# Shaping a minibinder against a conserved alphaproteobacterial protein

The starting design is a helical minibinder of 79 residues, set against a largely helical surface of a conserved protein from Alphaproteobacteria.

Target sequence: MQDMPKSSEIVEVVSEFMRQHVLPQLQGHTAFHALVAANALDIVKRELAIAPEANEAEKARLEKLLGREGTLEELNRLLCARIEAGDVTVETPGLADHLWETTLTKLAIDQPKYSGYRRAKGEI

Starting binder: MERLRELADFILSLVREDPAIDLQIAVTMFSVVFSLLKSEDARKVAKEFFNKLSEIFGVSLEELRERFGDEFDDFDLDR

The predicted pose of the binder on its target:
Amino acid sequence: MQDMPKSSEIVEVVSEFMRQHVLPQLQGHTAFHALVAANALDIVKRELAIAPEANEAEKARLEKLLGREGTLEELNRLLCARIEAGDVTVETPGLADHLWETTLTKLAIDQPKYSGYRRAKGEI
Amino acid sequence: MERLRELADFILSLVREDPAIDLQIAVTMFSVVFSLLKSEDARKVAKEFFNKLSEIFGVSLEELRERFGDEFDDFDLDR
Repeated sequence: MQDMPKSSEIVEVVSEFMRQHVLPQLQGHTAFHALVAANALDIVKRELAIAPEANEAEKARLEKLLGREGTLEELNRLLCARIEAGDVTVETPGLADHLWETTLTKLAIDQPKYSGYRRAKGEI
Repeated sequence: MERLRELADFILSLVREDPAIDLQIAVTMFSVVFSLLKSEDARKVAKEFFNKLSEIFGVSLEELRERFGDEFDDFDLDR
């Protein structure tokens, strides 16, 4: 599906340029906003790099949990409907694991250096 | 509503039992499912969840709104 260079690699190069060459030349409010922009690019980079495998793993978990196949969007809609109907509960095999693994993936993308996340993952 | 509340209470029980599950992790885990729900029941359960987080962690709802503004908007908690 993707050819080289991957979008995540392109975003990484831009983010590195901003951090290594642009930010050191800035001060005050401009430096702050440039840092926010570089952080946003790093989030996008990690999403592009992590999401393909994470989405396939999530799809596999949901297919097993719900007992049917579908797109990730269809499976998440079905999950929510079954939770509201009481057909999926906290005791349903796989629900707790699904919540945990999806939570870790979201944090890996949004806040990989957050100490709570790193501790939960066992890195520190 | 009872079913949704049970799921939210499960997440809160994890928060109380596991010190590795802090405020950020709890809100993120709640969002896995509840960000996809748009019902009035889901909104009410989300309000209850954030009130209970406020109590557990000793932070005001205003502090939660500042920290989790996107979630407050997503769950329509200011209404």

The binder's first helix lies along the target's Ile83 to Ala96. Its second helix runs across the target's Leu99 to Leu107 and ends beside Asn76 and Cys80. Two hydrogen bonds join the chains, from binder Asp22 to target Tyr114 and from binder Ser39 to target Glu84.

Every structure and binding effect here is computed, with nothing measured. Each step mutates the parent, the leading design at that point, and is compared with it.

## Leu4His + Val32Pro

Problem: What do histidine in the first helix and proline in the second do?

Solution: Computed binding goes down sharply. His4 adds a hydrogen bond to target Glu84, but binder Ser39 loses its own. Where Val32 meets the target's Leu99, Thr102 and Lys106, proline keeps only Lys106. Lacking a backbone NH, it may also distort the helix.

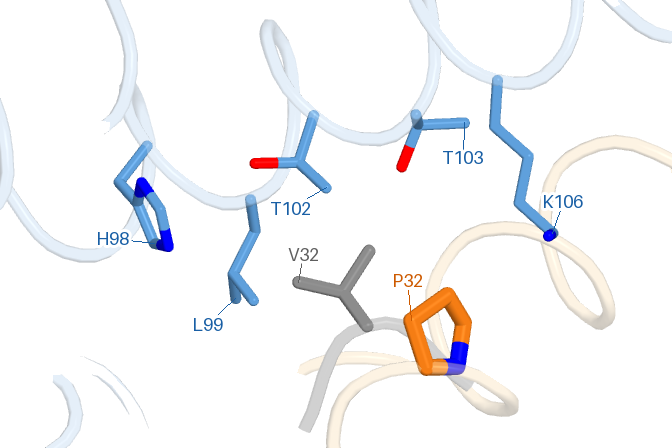
Val32Pro by target Leu99, Thr102 and Lys106, with the old side chain gray, the new one orange and target residues blue. Throughout, dashed lines are the polar contacts of just the one model drawn; the text follows the consensus of the predictions, so the two can differ.

## Leu7Trp + Val32Arg

Problem: Is there room for larger side chains on both helices?

Solution: The pair comes out far behind in the prediction. Trp7 extends from target Ile83 to Thr89, Val90 and Leu95. Arg32 hydrogen-bonds to target Thr102, but leaves Leu99 and brings positive charge close to Lys106. That repulsion may outweigh the added contacts.

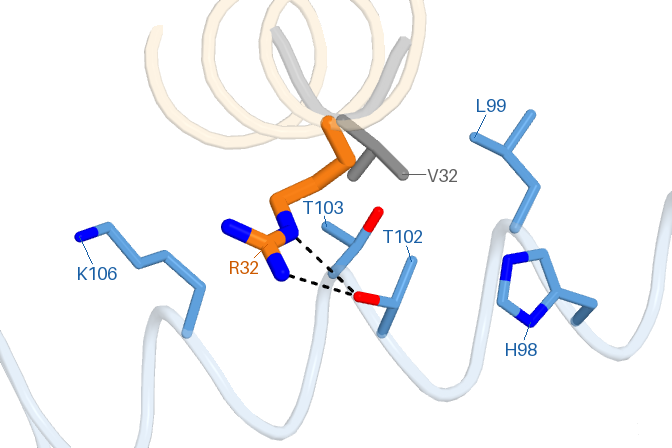
Val32Arg among target Leu99, Thr102 and Lys106.

## Gln24His + Ile25Met + Leu36Thr

Problem: What happens when both ends of the second helix change?

Solution: This is predicted to weaken binding greatly. His24 trades target Tyr114 for Leu107, and Met25 settles against Trp100 and Leu107, which isoleucine only brushes. Short, polar Thr36 gives up leucine's hold on target Asn76 and Cys80, one plausible cost.

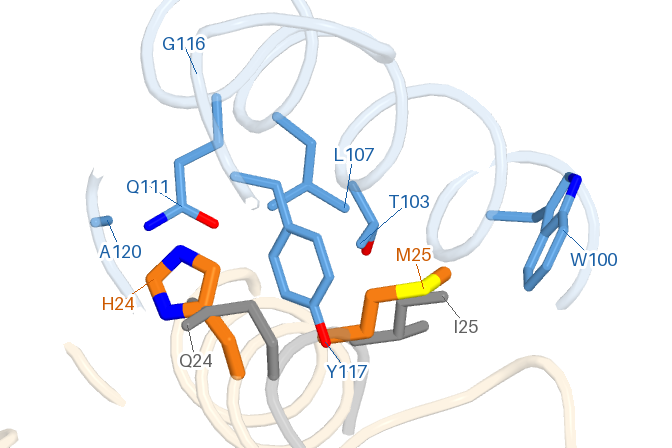
Gln24His and Ile25Met near target Trp100, Leu107 and Gln111.

## Leu4Phe + Ile21Val

Problem: How does an aromatic ring in the first helix fare alongside a smaller loop residue?

Solution: Computed binding goes up, and this becomes the parent. Phe4 has no stable contact where leucine meets target Glu84, and Val21 loosens its touch on target Trp100. Binder Arg3 gains the target's Ile83 and Glu84, while binder Val33 shifts from Ile83 to Leu99. The binder may sit better overall, though neither mutation can be credited alone.

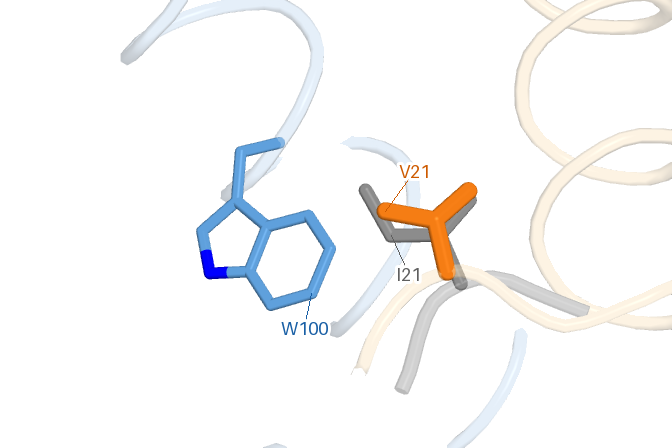
Ile21Val beside target Trp100.

## Val15Leu + Phe30Met + Phe57Glu

Problem: What comes of a mutation in each of the first three helices?

Solution: Predicted binding stays about level, so the parent remains. None of these positions engages the target before or after, which may explain the tolerance even for a new charge.

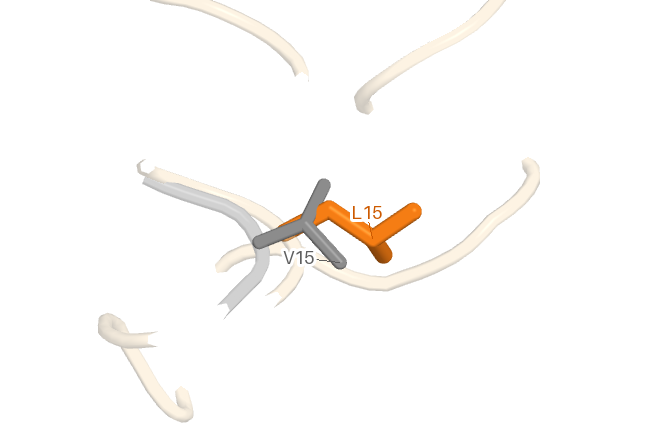
Val15Leu, with no target residue near enough to draw.

## Ala20Asp + Leu61Glu + Asp76Gly

Problem: Does redistributing the binder's negative charge matter?

Solution: The prediction hardly moves. Position 20, in a loop, swaps a faint touch on target Trp100 for one on Ala120. Binder positions 61 and 76 stay off the interface.

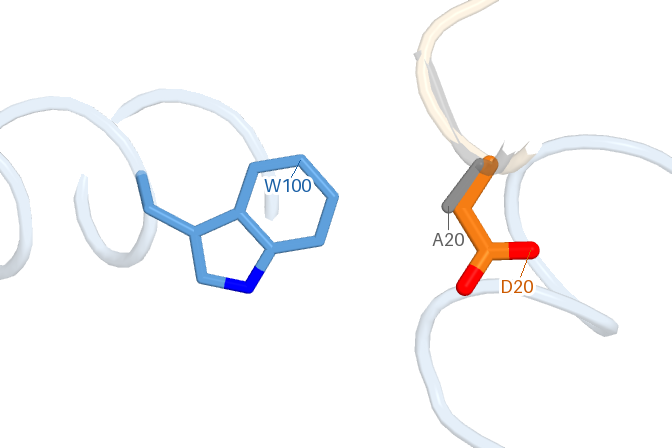
Ala20Asp near target Trp100.

## Ala20Asp + Asp74Lys

Problem: What if the same loop mutation accompanies a charge reversal in the fifth helix?

Solution: Computed binding is essentially unchanged. Asp20 skims target Trp100 as alanine does, and position 74 has no lasting contact with either charge. Neither mutation is kept.

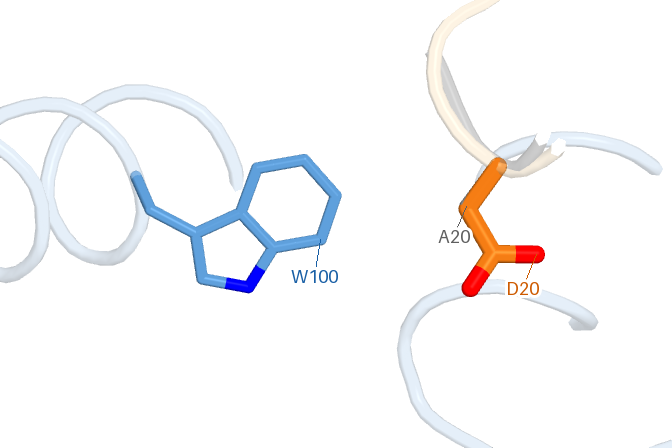
Ala20Asp and the neighboring target Trp100.

## Leu37Met + Glu71Val

Problem: How does methionine just past the second helix work with valine in the fifth?

Solution: The design comes out behind in the prediction. Leu37 rests against target Cys80 and Ile83, whereas Met37 merely grazes Cys80. Binder Phe4 picks up both, plus Glu84, but binder Met29 loses target Leu99. Position 71 stays clear of the target, and the cause is uncertain.

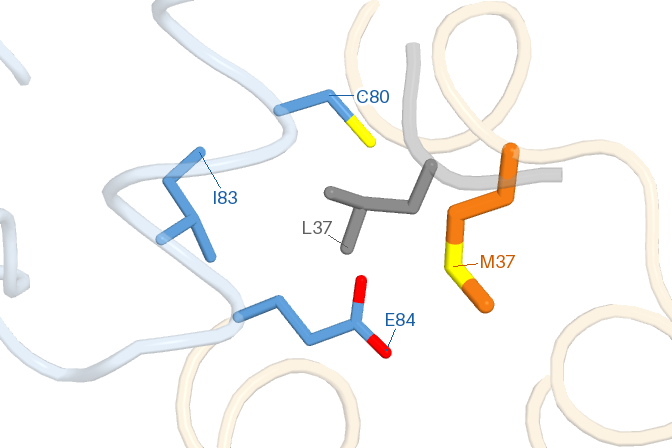
Leu37Met beside target Cys80, Ile83 and Glu84.

## Leu36Lys + Lys38Pro + Asn51Ser

Problem: What follows from reworking the end of the second helix, its adjoining loop and the third helix?

Solution: These mutations are predicted to weaken binding. The parent's Leu36 nestles against target Leu79 and Cys80, a nonpolar patch that probably suits lysine poorly, and Lys36 reaches only Asn76. Positions 38 and 51 remain out of contact, while binder Asp41 comes near the like-charged target Glu84.

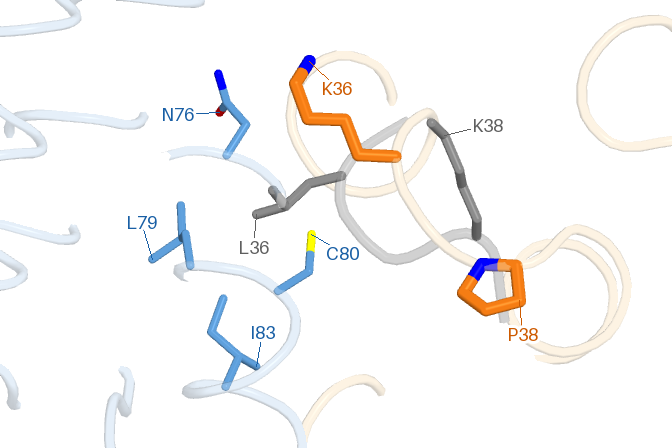
Leu36Lys by target Asn76, Leu79 and Cys80.

## Phe10Leu + Leu36Ala

Problem: Can the first two helices each take a smaller hydrophobic residue?

Solution: Computed binding drops steeply. Leu10 keeps target Val90 but loses Ala96, and Ala36 reaches neither Leu79 nor Cys80. Both probably leave nonpolar target surface less well covered.

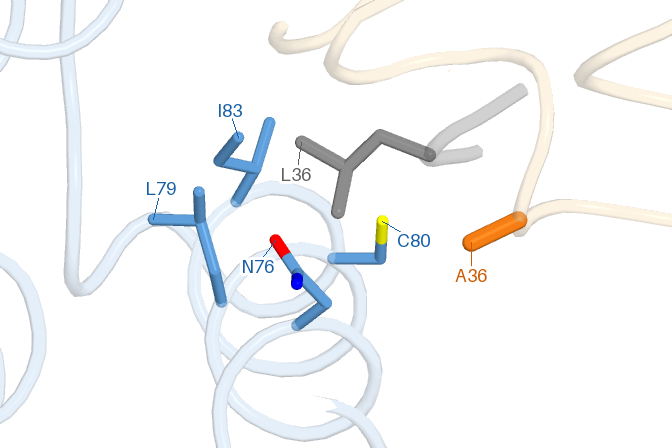
Leu36Ala opposite target Leu79 and Cys80.

## Arg3Ile + Phe10Ala + Met29Arg

Problem: What if charged and nonpolar residues are rearranged across the first two helices?

Solution: The variant falls far behind in the prediction, and cannot be placed reliably on the target. In the parent, Arg3 meets target Ile83, Glu84 and Gly86, Phe10 covers Val90 and Ala96, and Met29 lies against Leu99, Trp100 and Thr103. Removing a ring and putting charge on a greasy patch could each be costly.

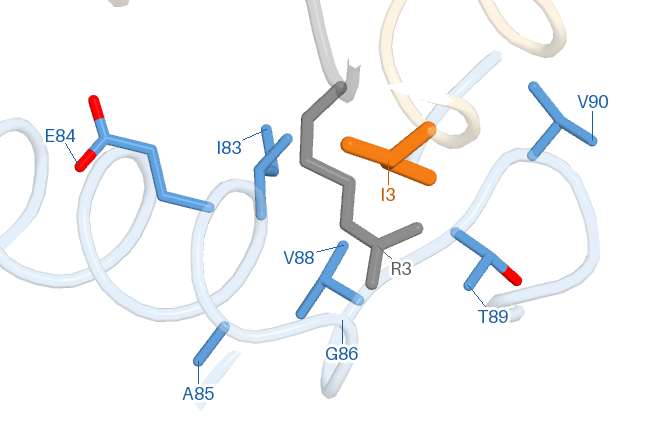
Arg3Ile near target Ile83, Glu84 and Gly86.

## Val21Leu + Leu36Met

Problem: How do two conservative hydrophobic swaps fare?

Solution: Computed binding goes down a long way. Leu21 makes firmer contact with target Trp100, while Met36 keeps Leu79 but loses Cys80, and binder Leu37 leaves target Ile83. Leucine's branched shape may matter at 36, though these modest shifts hardly explain so large a drop.

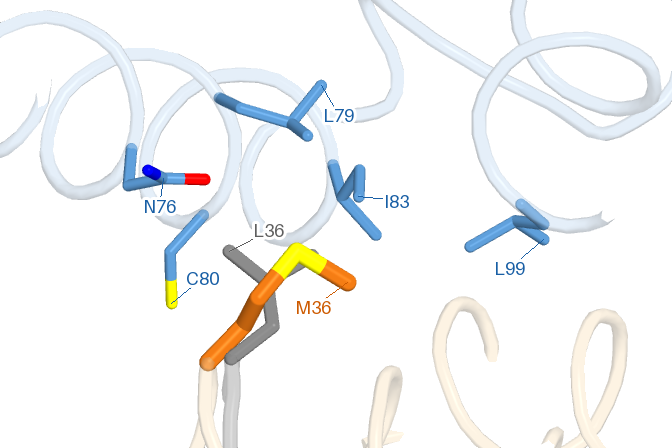
Leu36Met among target Asn76, Leu79 and Cys80.

## Ser31Tyr + Arg67Leu

Problem: What do tyrosine in the second helix and leucine in the fourth bring?

Solution: Together they are predicted to weaken binding severely. Tyr31 leans on target Lys106, which serine only brushes, and Leu67 loses arginine's faint touch on target Tyr114. The contacts offer no clear explanation.

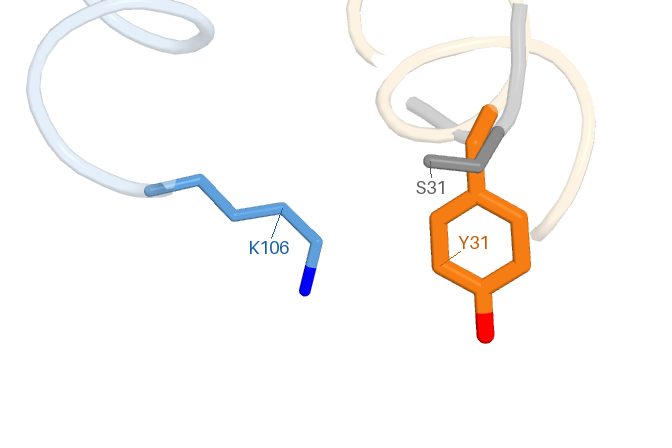
Ser31Tyr beside target Lys106.

## Leu36Asn + Leu37Pro

Problem: What happens when the adjacent leucines at the second helix's end are both replaced?

Solution: The result is far behind in the prediction. Both positions disengage, giving up their contacts with target Leu79, Cys80 and Ile83. Binder Met29 also loses target Leu99 and Thr103, and binder Phe10 loses Ala96, suggesting that the disturbance spreads along the interface.

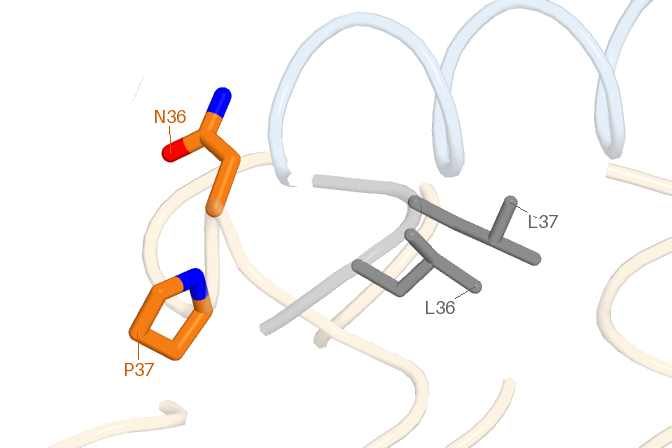
Leu36Asn and Leu37Pro, with the old binder laid onto the new pose and no target residue close enough to draw.

## Met1Ile + Val32Ile + Leu37Met

Problem: How do hydrophobic exchanges at the N-terminus, second helix and following loop combine?

Solution: Computed binding goes down. Ile32 keeps target Thr102 and gains Leu99 and Thr103, but loses Lys106. Binder Val33 loses Leu99, perhaps crowded by the extra carbon. Met37 and Leu36 both leave target Cys80, and position 1 makes no contact either way.

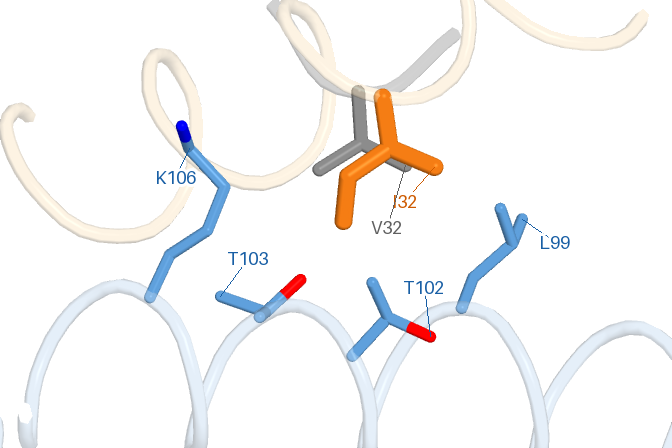
Val32Ile among target Leu99, Thr102, Thr103 and Lys106.

## Ile25Val + Val32Gly

Problem: What does trimming two side chains on the second helix do?

Solution: It is predicted to weaken binding substantially. Val25 makes closer contact with target Trp100, but Gly32 loses Thr102 and scarcely reaches Lys106. Glycine probably leaves a gap and makes the helix less stable.

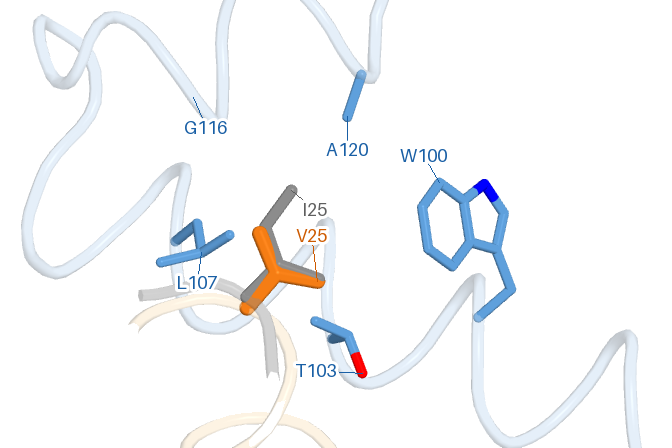
Ile25Val near target Trp100, Thr103 and Leu107.

## Glu6Asp + Leu37Met + Phe57Glu

Problem: How does methionine at 37 fare with acidic substitutions in the first and third helices?

Solution: This combination comes out ahead in the prediction and becomes the parent. Asp6 newly brushes target Val90, and Glu57 stays off the interface. Met37 releases target Cys80 and Ile83, while binder Phe4 takes up both, along with Glu84. The same handover appears in the earlier Leu37Met variants, which do worse, so the contacts do not explain the gain.

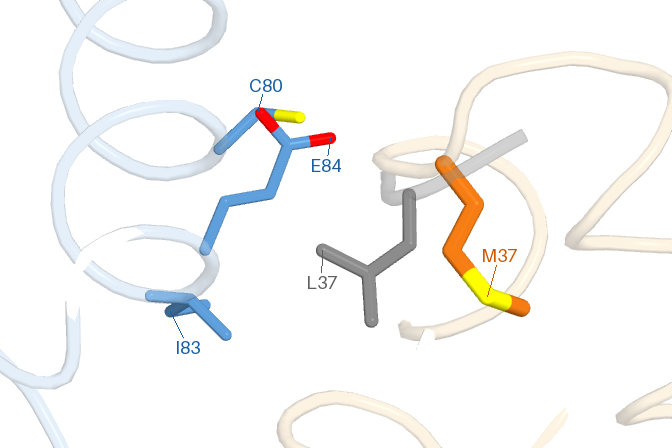
Leu37Met by target Cys80, Ile83 and Glu84.

## The final design

The best design overall carries Leu4Phe + Glu6Asp + Ile21Val + Leu37Met + Phe57Glu. Its computed binding is far above the starting design's, and its interface is predicted with confidence.

Final binder: MERFRDLADFILSLVREDPAVDLQIAVTMFSVVFSLMKSEDARKVAKEFFNKLSEIEGVSLEELRERFGDEFDDFDLDR

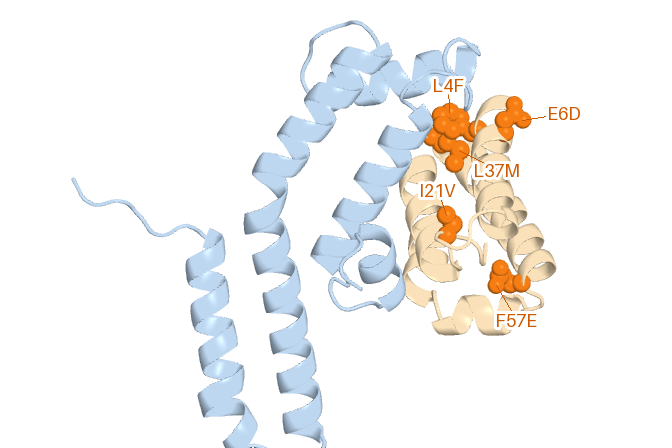
The final complex, with the target pale blue, the binder pale orange and side chains that differ from the start as orange spheres.

## What this target wants

The predictions favor a mostly nonpolar face built from two helices. On the first, binder Phe4, Leu7 and Phe10 cover the target's Cys80, Ile83, Val90 and Ala96, with binder Arg3 alongside target Glu84. On the second, Thr28, Met29, Val32 and Val33 fit the target stretch from Leu99 to Leu107, and Leu36 meets Asn76 and Leu79. Polar groups belong at the edge, where binder Asp22 and Gln24 hydrogen-bond to target Tyr114 and Gln111.

The most consistent predicted preferences are compact, branched valine at binder position 32 and leucine at 36. Every variant replacing either falls behind, although each carries other mutations too. The predictions also argue against proline or glycine at 32, positive charge beside target Lys106 or on the Leu99 and Trp100 patch, and shrinking binder Phe10. Peripheral binder positions such as 20, 57 and 74 appear tolerant of charge. An added contact or hydrogen bond is not enough by itself, since several variants gain one and still lose computed binding.